Mutations in a nanobody directed at an Arthrobacter DUF427 protein

The surface covered by the nanobody on the Arthrobacter DUF427 domain-containing protein was made up of strands and loops, where tryptophan, tyrosine and valine side chains lay among charged residues and accessible backbone groups. Every structure and binding outcome described here was predicted by computation, and none was measured.

Target sequence: MPKAVWNNQVIAESATTVLVEGNHYFPKDSVKEEFFRPSPTQTTCPWKGQAHYVTLEADGKQSVDAGWFYPQPKDAAQNIKDHYAFWRDVVVTD

Starting nanobody, numbered sequentially rather than by an antibody scheme: QVQLVESGGALVQPGGSLRLSCAASGFQEDDKSGRWYRQAPGKEREWVAGMNLVVTMWSYEDSVKGRFTISRDDARNTVYLQMNSLKPEDTAVYYCNVIHIDQYWGQGTQVTVSS

Predicted structure:
């Protein structure tokens, strides 16, 4: 079962992630939003749309922009709407 | 099978430079990511640098910003870490991996910065 671990904490875990371009996209109801802080960072993918970011925070530690999601994806990426993917110091295992 | 082979570690003097390489095989080639970690003696493994070409982002741990550069050669499926202005505190075993399923670590490559 895919899970995301950060700061020795499981921050997301789901059997129903969507695997796109090597990234597990976790359903919103499978993430622990208590670790998330808003970020003004946005990037644009030509076929997925505009990615929004979250910063992870716990125990006085931060990982800036360590998660991203697509709240309004383009048609080809509707299957990952409001799903979260992680990078930086987040470890994702299957 | 996923295989990760780190190389390029050496003994260098402070202020020196090294380029580490990470040859990766046995995973999906559309994964355009790379990460470097390091583990100093008696310490836990720590994240050092990451790149994620899916969202066109690079990020570095504060102590290496401006000195280290992560890059990738897609034709060779190889991730690099260019390390400049090396300091004794950079002494560690360096490990790489990619963002898809992180179940595998190689043996690492030893970097020693000493006079």
């Amino acid at each position: 079962m895919p899970k995301a671990v950060w700061n020795n904490q499981v921050i997301a875990e789901s059997a129903t992630t969507v695997l796109v371009e090597g990234n597990h996209y976790f359903p919103k109801d499978s993430v622990k939003e208590e670790f998330f802080r808003p970020s003004p960072t946005q990037t644009t993918c030509p076929w997925k749309g505009q990615a929004h970011y979250v910063t992870l925070e716990a125990d006085g530690k931060q990982s800036v922009d360590a998660g991203w999601f697509y709240p309004q994806p383009k048609d080809a990426a509707q299957n990952i709407k409001d799903h979260y993917a992680f990078w930086r110091d987040v470890v994702v295992t299957d | 099978q996923v295989q990760l082979v780190e190389s390029g570690g050496a003994l260098v003097q402070p202020g020196g430079s090294l380029r580490l390489s990470c040859a990766a095989s046995g995973f999906q080639e559309d994964d355009k990511s790379g990460r470097w970690y390091r583990q100093a003696p008696g310490k836990e493994r720590e994240w050092v640098a990451g790149m994620n070409l899916v969202v066109t982002m690079w990020s570095y741990e504060d102590s290496v910003k401006g000195r280290f550069t992560i890059s990738r050669d897609d034709a060779r499926n190889t991730v690099y870490l260019q390390m400049n202005s090396l300091k004794p505190e950079d002494t560690a075993v360096y490990y790489c991996n990619v963002i898809h399923i992180d179940q595998y670590w190689g043996q690492g490559t030893q970097v020693t910065v000493s006079s």

In trial 1, the CDR2 mutation V54Q was predicted to be damaging. The binder's valine had rested against target E21, and with the longer, polar glutamine the nanobody could not be placed reliably. The starting design was retained.

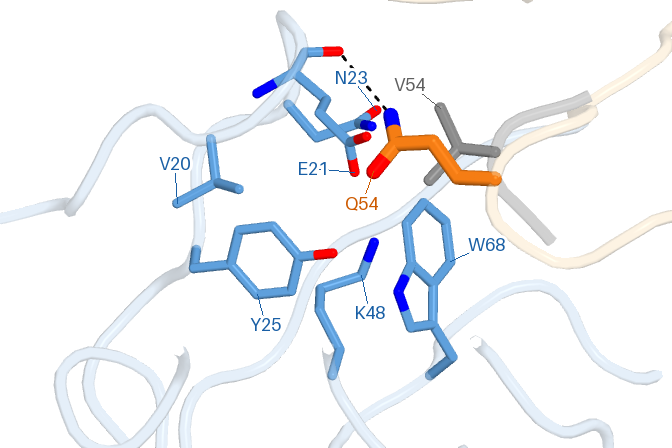
V54Q is shown with the old side chain in gray, the new one in orange, and target residues including E21, N23 and Y25 in blue. Throughout, dashed lines are the polar contacts of just the one model drawn; the discussion ignores those that don't recur across predictions.

Trial 2 combined N52S and M57F in CDR2 and came out far behind in the prediction. Binder N52 had lain against target W68 and W87, and binder M57 against target T43 and W87. Shortening one side chain and stiffening the other may have spoiled the fit around these tryptophans, but no dependable complex emerged and neither mutation was tested alone.

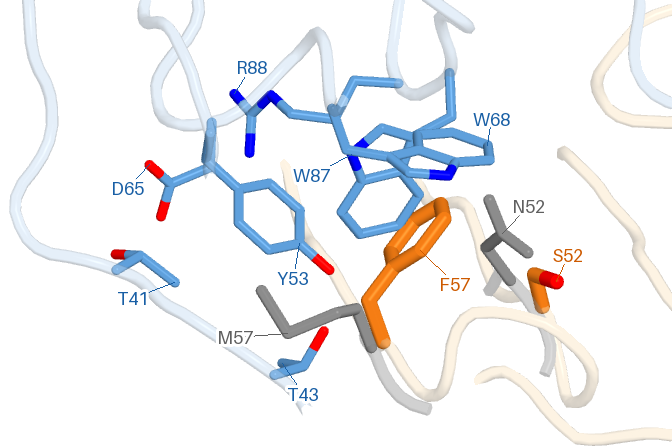
The N52S and M57F variant is laid onto the earlier design's pose, near target T43, W68 and W87.

Trial 3 introduced I99F and D102R in CDR3, and predicted binding was greatly improved. Binder I99 had touched target W87, whereas the larger, aromatic phenylalanine settled against target H24 and V92. Binder D102 had touched target V91, while the arginine found no lasting partner. Elsewhere, binder M57 reached target Y53, and binder I101 gained packing with target L19 and a backbone-to-backbone hydrogen bond with target G22. CDR3 appeared better seated, although the credit could not be divided between the mutations. Both were carried forward.

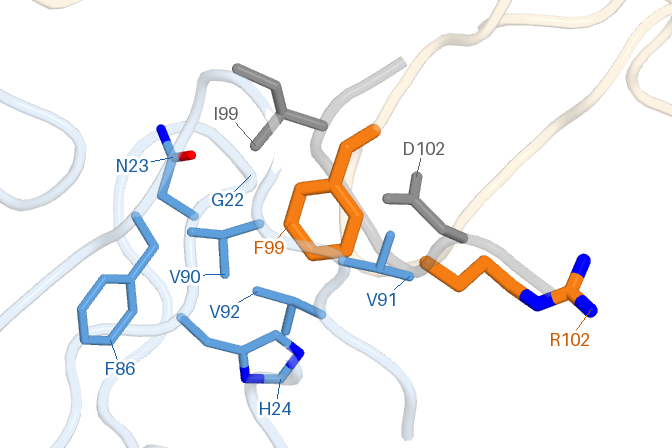
I99F and D102R are shown with target G22, H24, V91 and V92.

The CDR2 mutation G50L, in trial 4, was far inferior by the score. The glycine had only grazed target W87, and the leucine variant had no well-defined binding position. There was probably too little room for a bulky side chain.

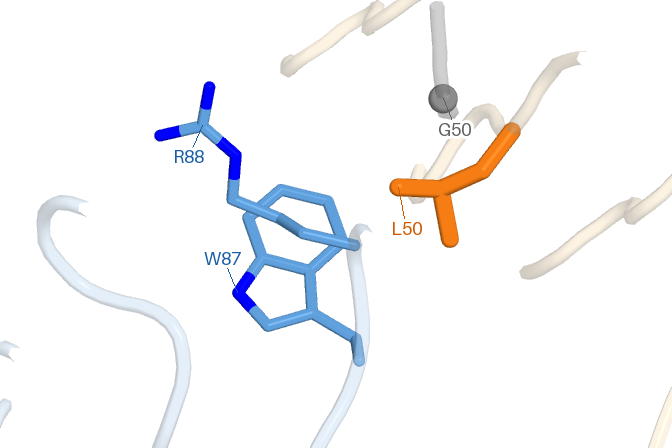
G50L is shown beside target W87 and R88.

In trial 5, S59N in CDR2 sharply reduced predicted binding. Like the serine, the asparagine lay against target W87 and R88 and hydrogen-bonded to the latter, so the contacts did not explain the loss.

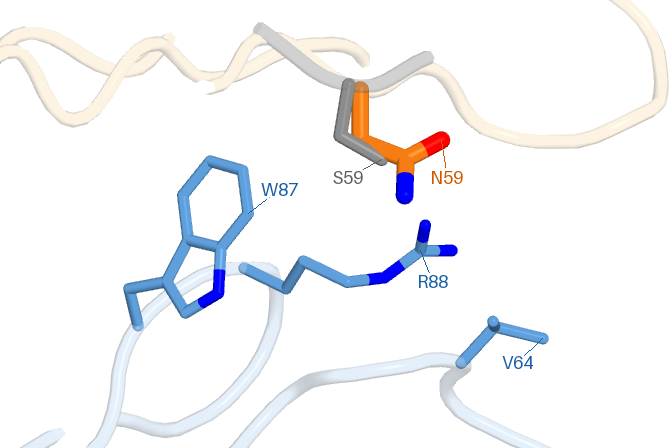
S59N is shown with target V64, W87 and R88.

Trial 6 tested S59V, which was predicted to be severely damaging. Valine is branched and lacks the hydroxyl with which serine could bond to target R88. Either difference might have mattered, but the modelled complex was too uncertain to tell.

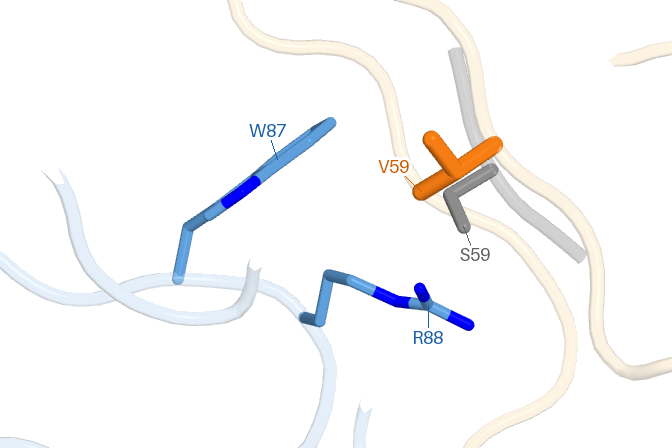
S59V appears next to target W87 and R88.

N52R and S59F, paired in trial 7, fell far behind the best design so far. Large side chains replaced the small ones that had met target W68, W87 and R88, and no reliable arrangement was found. Crowding at either position was a plausible cause.

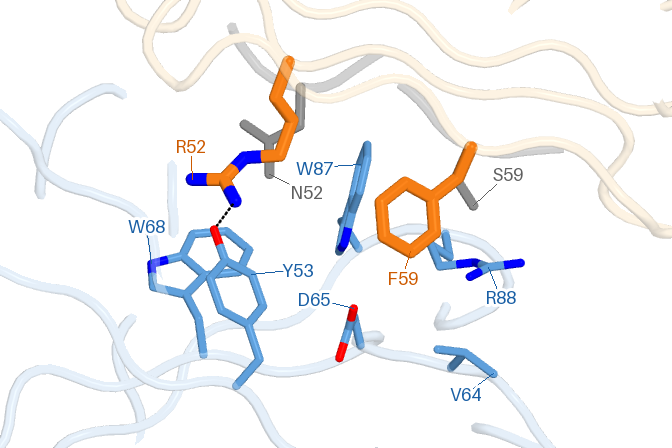
N52R and S59F are shown with target W68, W87 and R88.

In trial 8, N52L greatly reduced predicted binding. Leucine kept the asparagine's contacts with target W68 and W87, but binder V55 left target Y53 and W68 for target T43. A hydrophobic residue might seem suited to tryptophans, yet this one apparently disturbed the neighbouring part of CDR2.

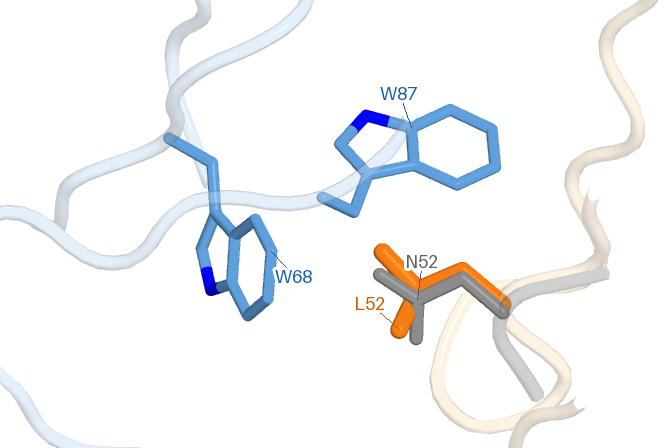
N52L is shown beside target W68 and W87.

Trial 9, V54E, was inferior by the score. Where valine had touched only target E21, glutamate also lay against target Y25, K48 and W68, hydrogen-bonded to target N23 and Y25, and formed a salt bridge with target K48. However, its negative charge sat close to that of target E21. Repulsion may have offset the gains, although neutral glutamine had also lost ground, suggesting a broader cost for long polar side chains here.

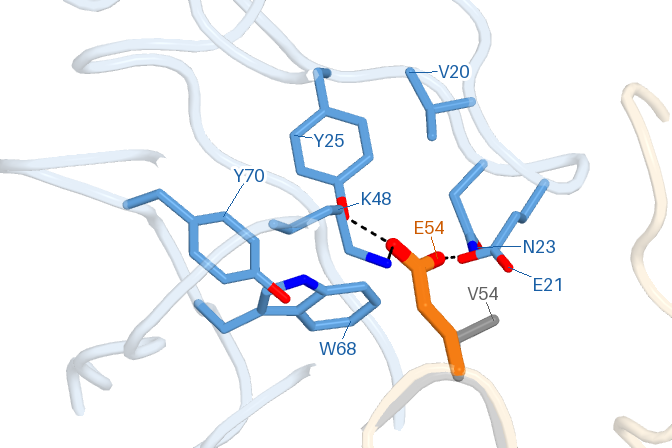
V54E is shown among target E21, N23, Y25, K48 and W68.

In trial 10, the CDR3 mutation Q103N was predicted to be advantageous. The shorter amide preserved the hydrogen bond to the backbone of target V92 while giving up contact with target V91. A less flexible side chain may have made that bond at lower cost, though the contacts alone did not account for the gain. Q103N was carried forward.

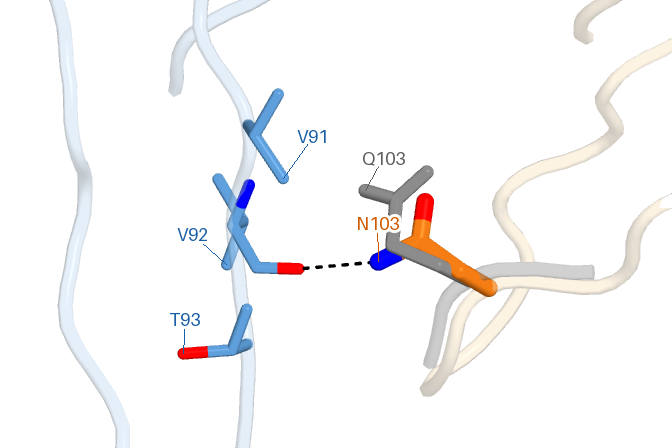
Q103N is shown with target V91, V92 and T93.

Trial 11 joined N52W in CDR2 with I101M in CDR3, and predicted binding was much reduced. Binder N52 had adjoined target W68 and W87, while binder I101 had touched target L19 and bonded through its backbone to target G22 and H24. The variant's placement was uncertain. Tryptophan may have been too large, but the methionine could also have contributed.

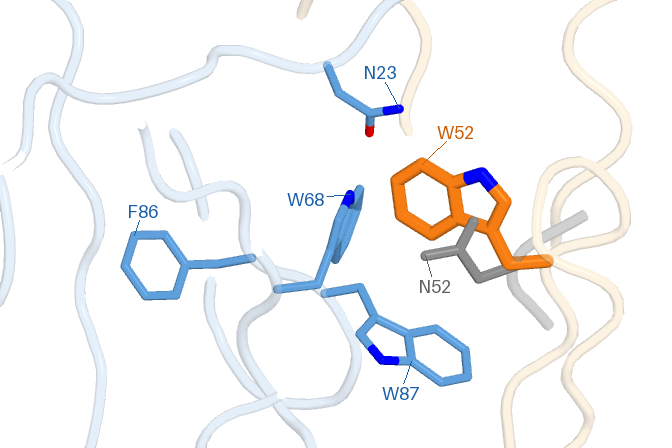
N52W is shown with target W68, F86 and W87.

H100N in CDR3 came out far behind in the prediction in trial 12. The asparagine kept the histidine's contact with target G22 and added packing and a hydrogen bond with target N23. Meanwhile, binder F99 lost its hold on target H24 and V92, and binder I101 lost its backbone bond to target G22. The local gain seemed to come at the expense of the surrounding loop.

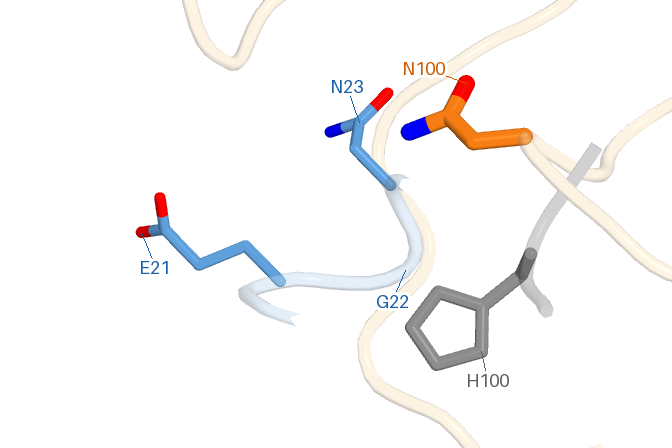
H100N appears alongside target E21, G22 and N23.

Trial 13 made R35K in CDR1 and S59T in CDR2, together predicted to be highly damaging. Binder R35 had hydrogen-bonded to the backbone of target R88 and V90, and binder S59 had rested on target W87 and R88. No trustworthy complex resulted. Lysine lacks arginine's broad array of hydrogen-bond donors and threonine adds a branch, so either conservative change could have been responsible.

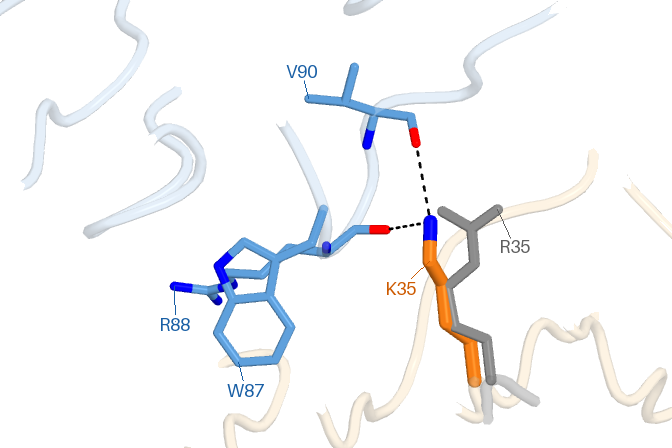
R35K is shown with target W87, R88 and V90.

With F99Y in trial 14, the design came out ahead in the prediction. Tyrosine retained the ring's contacts with target H24 and V92, reached target N23, and hydrogen-bonded to the backbone of target H24. Its hydroxyl thus appeared to add a polar anchor without sacrificing packing. This became the best design so far.

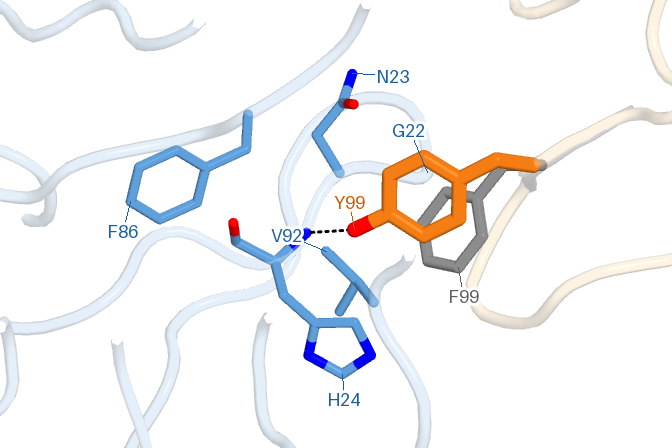
F99Y is shown with target N23, H24 and V92.

Y99W, in trial 15, was far inferior by the score. Tryptophan lay against target W87 in place of the tyrosine's partners, target N23, H24 and V92. Binder H100 lost contact with target G22, binder I101 its bond to target H24, and binder framework residue W47 its bond to the backbone of target R88. Binder S59 regained a hydrogen bond to target R88, evidently without compensating. The larger ring probably did not fit the tyrosine's site.

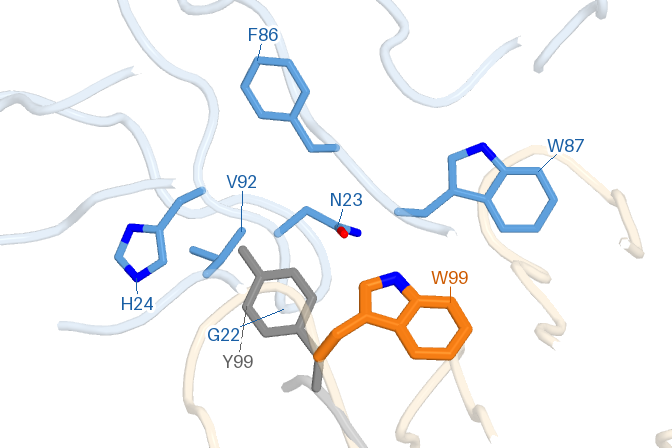
Y99W is shown among target N23, H24, W87 and V92.

In trial 16, V54K and N103Y strongly reduced predicted binding. Binder V54 had touched target E21, and binder N103 had bonded to the backbone of target V92. Although lysine could in principle attract the glutamate, the variant had no convincing placement. Its long polar chain, the replacement of the amide by a bulky ring, or both may have been at fault.

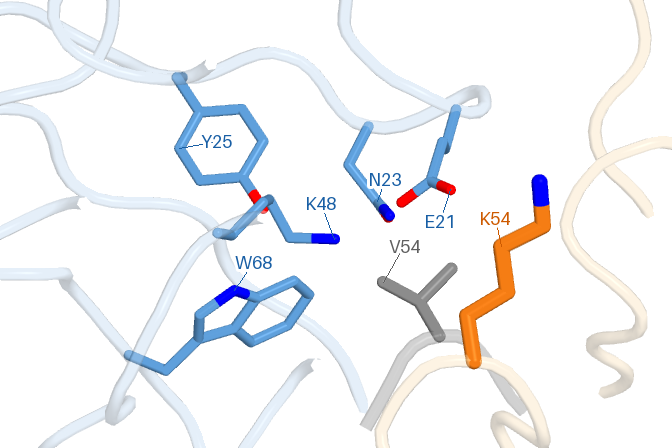
V54K is shown near target E21, Y25 and K48.

The best design overall came from trial 14. It carried I99Y, D102R and Q103N, had a confidently modelled interface, and stood far ahead of the start in predicted binding.

Final sequence: QVQLVESGGALVQPGGSLRLSCAASGFQEDDKSGRWYRQAPGKEREWVAGMNLVVTMWSYEDSVKGRFTISRDDARNTVYLQMNSLKPEDTAVYYCNVYHIRNYWGQGTQVTVSS

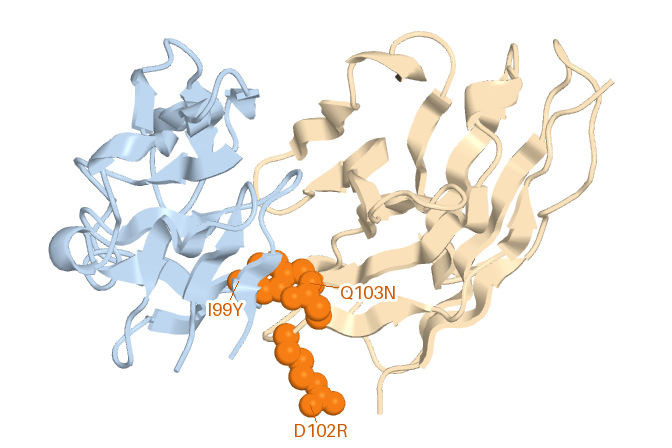
The whole final complex is shown with the target in pale blue, the binder in pale orange, and the side chains that differ from the start as orange spheres.

For this target, the predictions favored a CDR3 that combined packing with hydrogen bonds involving the backbone. Binder position 99 did best as tyrosine, against target N23, H24 and V92, supported by binder H100 at target G22 and binder I101 along target L19, G22 and H24. A short amide at binder position 103 suited the backbone of target V92, whereas binder R102 had no steady contact and its value remained unresolved.

Around target W68, W87 and R88, the predictions favored keeping the binder's small G50, N52 and S59, with a compact, nonpolar V54 beside target E21. The binder's V55, M57 and W47 supplied hydrophobic packing, and its R35 held the target backbone, though none was varied alone. The changes to avoid were added bulk near the target tryptophans, long polar side chains at binder position 54, tryptophan at binder position 99, and new hydrogen bonds that cost neighbouring residues their contacts.